# Design review: a helical minibinder against an Actinomycetes phospholipase

The starting design is a 94-residue, three-helix minibinder that lays its first and third helices against a phospholipase from an Actinomycetes bacterium.

Target sequence: MTRTIVLVPLLTLALTWGTAAQAGASGTSDVGSRARAFVAMTHERFMAQAASVSAPFDWATDGCTATPASWAATFRPACVQHDFGYRNLGYGLRLSRLEATRRWIDERFLDEMRRICDAGRRGLRRVACRTRATLMWAAVRVANRPWT

Starting design: DEFDEFREVMEEIPEFYKTQFSSLPPDDPSAREFRRLLNRFNRNNNAFRALRRLARGRGLSRRTRRYRARAFRPVARRIFRRFARALRRVLRRR

In silico complex, binder last:
């Protein structure tokens, strides 16, 4: 009867070994998790941390391409963060080829543009800014940019 | 003037469509829905401009102008929020 309780610890050790094996095999998922964290954070934190990180990520950006200059100036930090998402989760490191990942990156883009609007504007100025953000989001949703 | 910025966005939307969406096939479902939204938005924009002119008319007292401008803000906010919400709904499924 006392030896039946000892068998439970052996099964726990087997599960622990399986967990350790998954952790060892998740080296590429660690890079993917870091890339997702950069996309998930606020644009302010992104810009602050981007200056101190180089490898393994591609930090190239063209800002807010093909947009009116005043819109590009307003939303630049969100555009830079969005470019990071595409270049590293998409066609750069190809950490996820799923359209769901592209859709998430595009939703994060809208969220951060709206954060910019909400921080610096009130009333109808905020509404106007948020409308521009939705139009820029609409552009990336319909653009034929390479994802993969 | 917050109404000037609102008017600027009203004017920018058709131009943004021309530059960003005009290369899509005419029968693209997203392009059709956006054109429908844009046409509906333009009709609302014309009504808004007419109401704004009335609120800021030369013959109106400063008090009346201020009162009408306050009545305008909720309408303008609703127009833009409805447009943005409808556009997100159309394109989220893309």
């Amino acid at each position: 009867m006392t030896r039946t309780i000892v068998l439970v610890p052996l099964l726990t050790l087997a599960l622990t070994w399986g967990t350790a094996a998954q952790a060892g095999a998740s080296g590429t998922s660690d890079v993917g998790s870091r890339a997702r964290a950069f996309v998930a954070m606020t644009h302010e934190r992104f810009m602050a941390q981007a200056a101190s990180v180089s490898a393994p990520f591609d930090w190239a950006t063209d800002g807010c391409t093909a947009t009116p200059a005043s819109w590009a100036a307003t939303f630049r930090p969100a555009c830079v963060q969005h470019d990071f998402g595409y270049r590293n989760l998409g066609y750069g490191l190809r950490l996820s080829r799923l359209e769901a990942t592209r859709r998430w990156i595009d939703e994060r883009f809208l969220d951060e543009m709206r954060r910019i609007c909400d921080a610096g504007r009130r009333g109808l100025r905020r509404v106007a800014c948020r409308t521009r953000a939705t139009l820029m989001w609409a552009a990336v949703r319909v653009a034929n940019r390479p994802w993969t | 003037d917050e109404f000037d910025e609102f008017r600027e966005v009203m004017e920018e939307i058709p131009e943004f469509y021309k530059t960003q969406f005009s290369s899509l096939p005419p029968d693209d479902p997203s392009a059709r829905e956006f054109r429908r939204l844009l046409n509906r938005f333009n009709r609302n924009n014309n009504a808004f401009r007419a109401l704004r002119r009335l609120a800021r008319g030369r013959g109106l007292s400063r008090r009346t102008r201020r009162y009408r401008a306050r009545a305008f803000r909720p309408v303008a906010r609703r127009i833009f929020r409805r447009f943005a919400r409808a556009l997100r709904r159309v394109l989220r499924r893309r």

Both helices follow the target helix running from L124 to V142. In binder helix 1, glutamates pair with target R125 and R132, while F16 rests among target P68, W71, L135, M136 and A139. Binder helix 3 contributes a hydrophobic face that includes F80, F83, L87 and L91.

All structures and outcomes here are computed, and none has been confirmed by experiment. Each mutant is made from the baseline, the best design so far, and compared with it. Mutations are always in the binder.

## F83D and R88M

Binder F83 packs against target T131 and L135. Binder R88 forms a salt bridge with target E107, touches L110, T134 and W137, and lies near the like-charged R114.

The mutant is predicted to bind more weakly and is dropped. D83 makes no steady contact, and M88 keeps only target T134 and W137. Losing the aromatic packing, the salt bridge or both could be responsible.

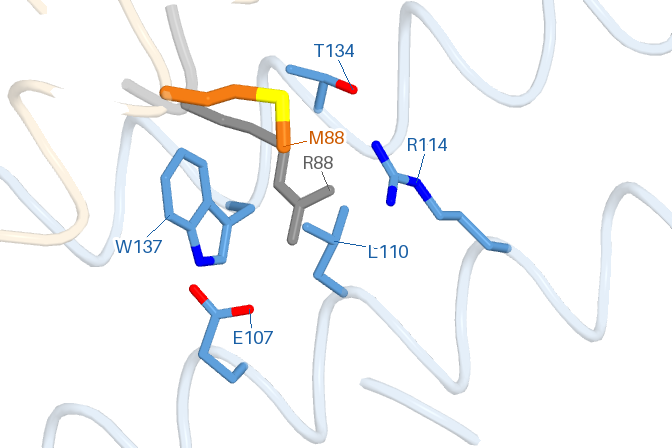
R88M with target E107, L110, R114, T134 and W137; close-ups show the old side chain in gray, the new in orange and target residues in blue. Only one of the repeated predictions is pictured each time, with dashes for its possible hydrogen bonds; the text counts only contacts that most of the models share.

## R81L and A84Q

In helix 3, R81 has no steady target contact, and A84 touches target T134.

Predicted binding is tighter, and both mutations enter the baseline. L81 packs against target V127. Q84 lies along target R130, T131 and T134, hydrogen bonding to R114, T131 and the V127 backbone. Either the added nonpolar contact or glutamine's longer polar reach could explain the gain.

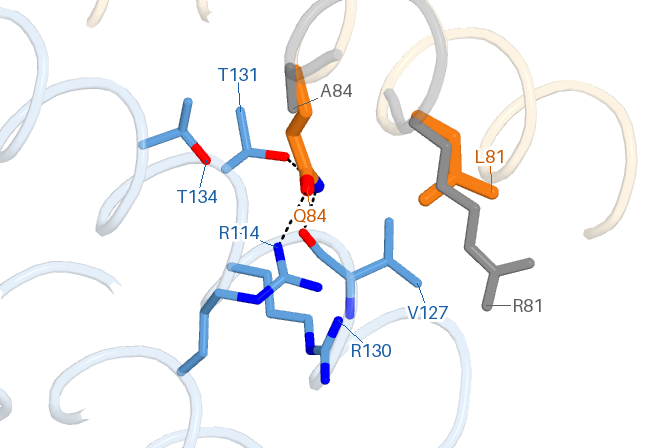
A84Q and R81L with target R114, V127, R130, T131 and T134.

## E2D and E5K

At the start of helix 1, E2 touches target L124 and R125, while E5 forms salt bridges with target R121 and R125.

This pair is predicted to bind more weakly, so the baseline stands. D2 reaches only target L124, and K5 touches R125 without the salt bridges. Placing a positive charge beside arginines is the likely cost, though the shorter D2 may contribute.

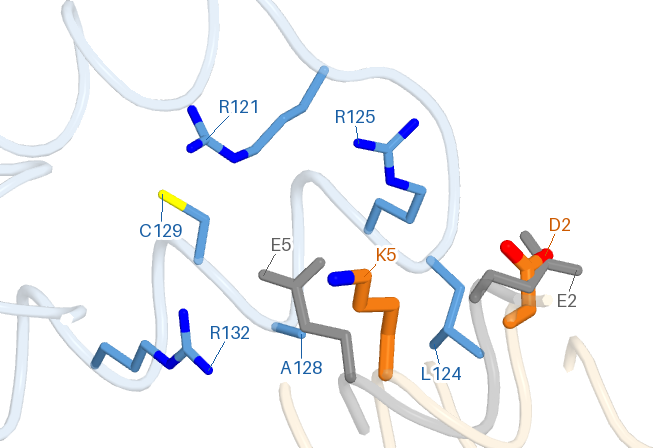
E5K and E2D with target R121, L124, R125 and R132.

## F83A and R94A

Binder F83 covers target T131 and L135. The terminal R94 hydrogen bonds with target R141 and touches V142.

Weaker binding is predicted, and neither mutation is kept. A83 falls short of the target, while A94 makes only a backbone hydrogen bond to target R103. Removing the F83 ring again accompanies a loss, which suggests that it matters but does not isolate it.

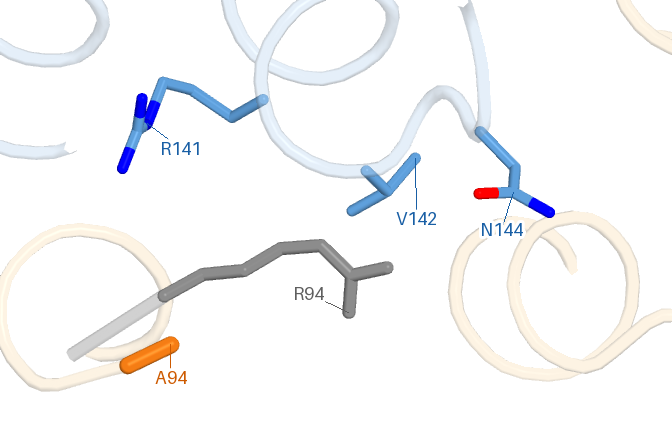
R94A with target R141, V142 and N144.

## R68Y and L91V

Binder R68, in helix 3, makes no steady contact. Further along, L91 meets target W137, A138 and V142.

The mutant is predicted to bind more tightly and becomes the baseline. Y68 stays off the target, while V91 trades target V142 for R141. Neighboring binder R92 gains a salt bridge with target E107 and packs against W137. The smaller valine may let this end settle differently, although an indirect effect of Y68 is possible.

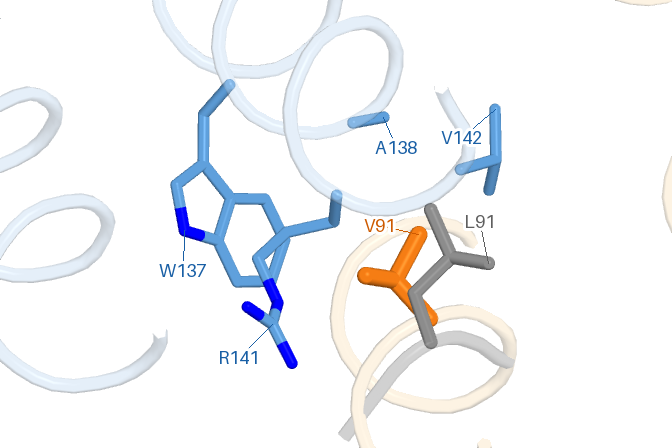
L91V with target W137, A138, R141 and V142.

## P74R

Binder P74 sits within helix 3 without a steady target contact.

This single mutation is predicted to tighten binding and is carried forward. R74 does not engage the target either, and small packing shifts in helix 1 offer no clear explanation. Proline lacks the backbone amide hydrogen that a helix uses, so replacing it plausibly steadies helix 3.

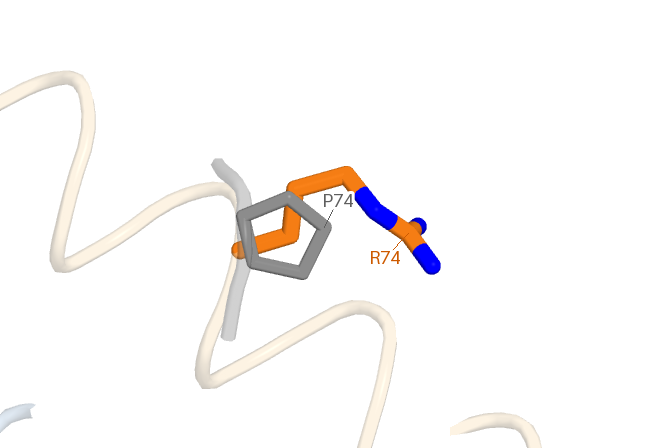
P74R, with no target residue near enough to draw.

## T19K

Binder T19, in helix 1, has no consistent contact with the target.

Predicted binding is about the same, and the baseline keeps threonine. Lysine finds no partner either, which probably explains the indifference.

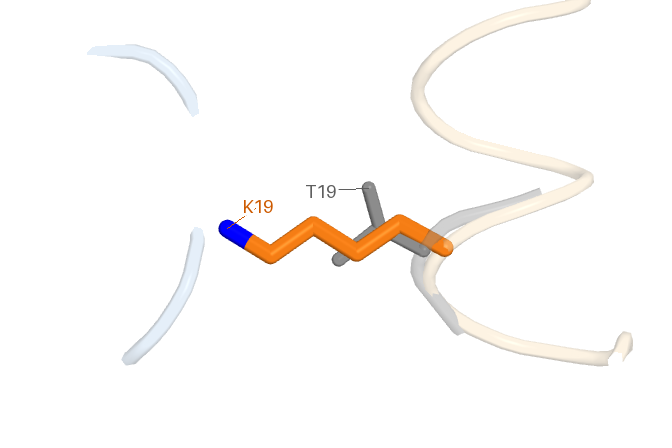
T19K, with no target residue within drawing range.

## F6L and F48L

Binder F6 lies against target L124, R125 and A128, whereas F48, in helix 2, is outside the interface.

The prediction hardly moves, and neither mutation is adopted. L6 retains only target L124, but binder V9, I13 and R73 pick up contacts that may compensate for the missing ring.

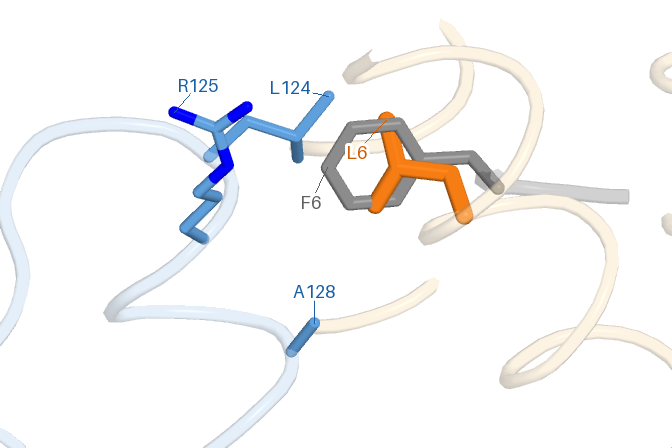
F6L with target L124, R125 and A128.

## E5K and Y17R

In helix 1, E5 pairs with target R125, and Y17 rests on target L135.

The mutant is predicted to bind far more weakly and is discarded. It cannot be placed reliably on the target, so its contacts are unknown. Repulsion at target R125 and a new charge beside the nonpolar L135 are plausible causes. The earlier E5K mutant still docked, hinting that Y17R adds to the damage, though the baseline has since changed.

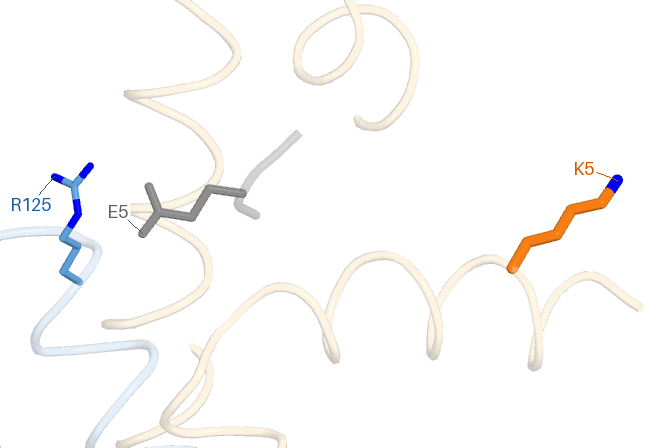
E5K, overlaid on the baseline's pose, with target R125.

## Q84A and V91L

Both mutations restore starting residues. Binder Q84 hydrogen bonds to target T131 and the V127 backbone, and V91 touches target W137, A138 and R141.

With these reversions the design is expected to bind more weakly, so Q84 and V91 stay. A84 only touches target T134, and L91 loses target R141. Binder R92 releases target E107 and W137, although R88 regains E107. The result supports Q84 and V91 together without dividing the credit.

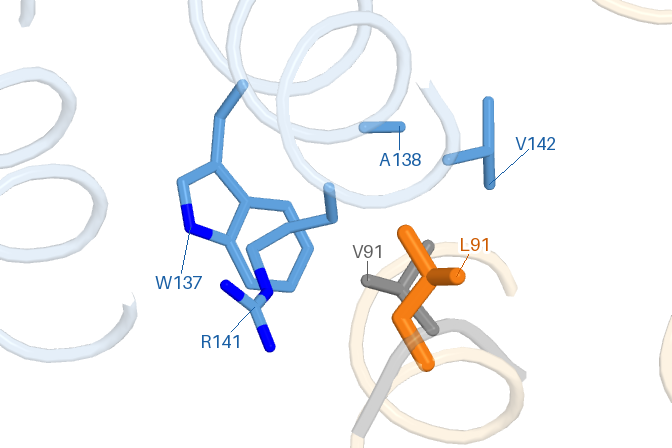
V91L with target W137, A138, R141 and V142.

## E2L and V75K

Binder E2 only grazes target L124, and V75, in helix 3, has no steady contact.

Modelled binding is essentially unchanged, as is the baseline. Neither replacement engages the target, suggesting that both positions are peripheral.

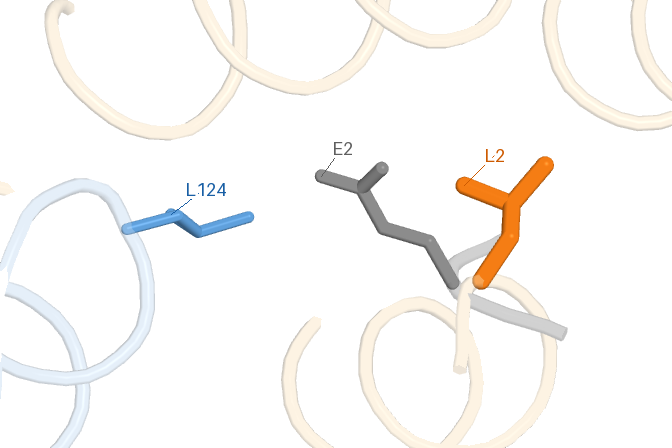
E2L with target L124.

## Q20I and F21E

Late in helix 1, Q20 hydrogen bonds to the backbone of target A66 and touches A139. Binder F21 covers target A138, A139 and V142.

The mutant is predicted to bind about as tightly and is not retained. E21 makes no steady contact, but I20 packs against target L135, A139 and V142. Isoleucine may take over the hydrophobic cover that phenylalanine supplies in the baseline.

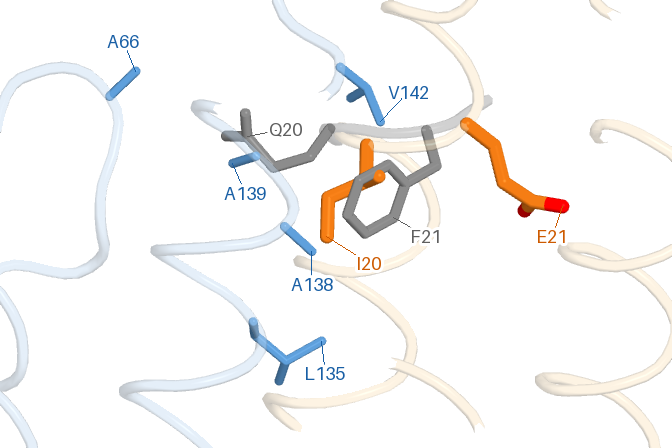
Q20I and F21E with target A66, L135, A138, A139 and V142.

## R94S

In the current baseline, the binder's last residue touches only target V142.

No real change in binding is predicted, and R94 stays. Serine loses the contact, while binder D28 gains a salt bridge with target R145. The arginine appears dispensable here, which points toward F83A as the cause of the earlier loss alongside R94A.

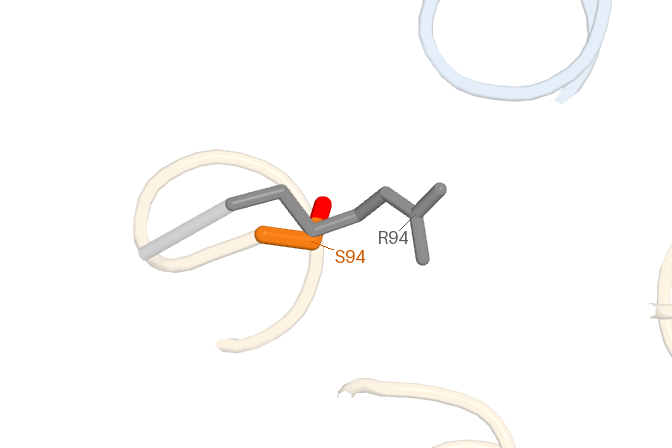
R94S, with the baseline binder overlaid on the mutant's pose and no target residue close enough to draw.

## Q20M and F83K

Binder Q20 bonds to the target A66 backbone and touches A139, while F83 sits on target T131 and L135.

Predicted binding is far weaker, and the baseline holds. M20 packs against target A138 and A139 without the hydrogen bond, and binder F21 loses those same partners. K83 has no steady contact. Since the Q20I mutant tolerates losing that bond, replacing the F83 ring with a charge is the likelier cause, though M20 may share the blame.

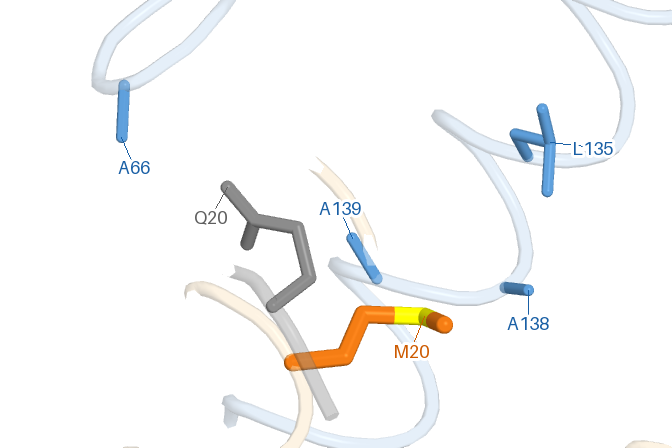
Q20M with target A66, L135, A138 and A139.

## E5D and F6L

Binder E5 forms a salt bridge with target R125, and F6 contacts target L124, R125 and A128.

This mutant comes out level in predicted binding and is set aside. D5 preserves the salt bridge, and L6 again keeps only target L124. Charge seems to matter more than length at position 5.

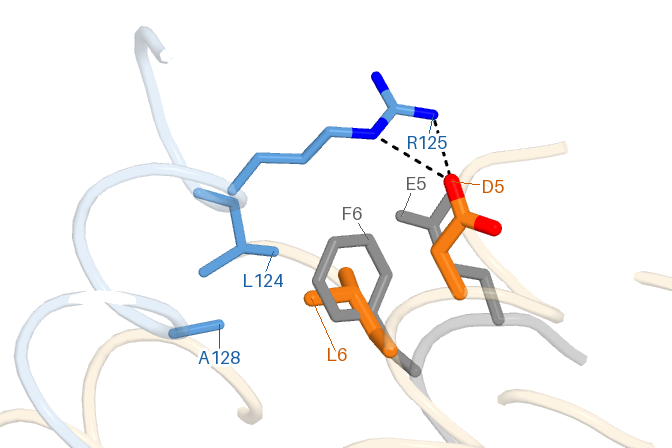
F6L and E5D with target L124, R125 and A128.

## L87P

Binder L87, in helix 3, nestles among target T134, L135 and A138.

The proline mutant is predicted to bind far more weakly, so leucine remains. P87 merely brushes target A138, and binder R92 loses its hold on target E107 and W137. Proline probably both removes central packing and distorts the helix.

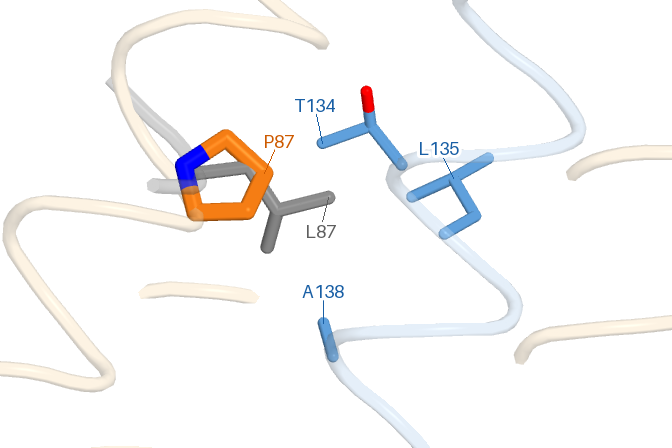
L87P with target T134, L135 and A138.

## The final design: R68Y, P74R, R81L, A84Q and L91V

The best design is the baseline established by P74R. It is predicted to bind far more tightly than the start, and its interface is modelled with confidence.

Final design: DEFDEFREVMEEIPEFYKTQFSSLPPDDPSAREFRRLLNRFNRNNNAFRALRRLARGRGLSRRTRRYYARAFRRVARRIFLRFQRALRRVVRRR

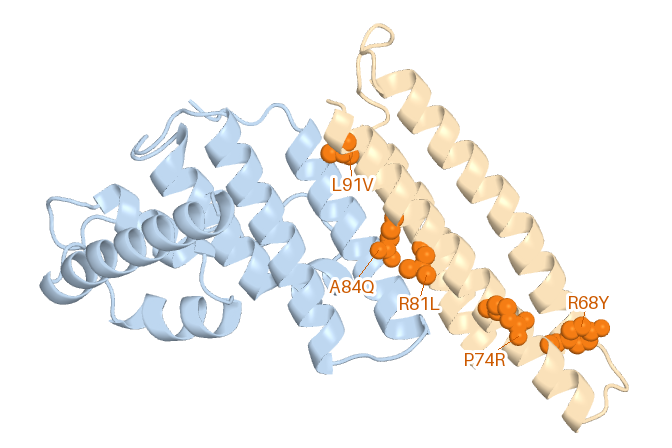
The final complex, with the target in pale blue, the binder in pale orange and side chains that differ from the start as orange spheres.

## What this target wants from a binder

The predictions favor an unbroken helix 3 presenting large hydrophobic side chains, F83 and L87, to the target surface from T131 to A138. Around them, they favor nonpolar L81, hydrogen-bonding Q84 and compact V91, with R92 reaching target E107. Those three substitutions are tested only in pairs, so their individual worth is uncertain.

On helix 1, the predictions favor an acid at position 5 facing target R125, and apparently a hydrophobic residue at 20 or 21 over target A139 and V142. Binder E12, F16 and F80 also carry the modelled interface but remain untested. Positions 2, 6, 19, 48, 75 and 94 each tolerate at least one substitution.

The predictions argue against proline in helix 3, small or charged residues at 83, and positive charge at 5 and possibly 17.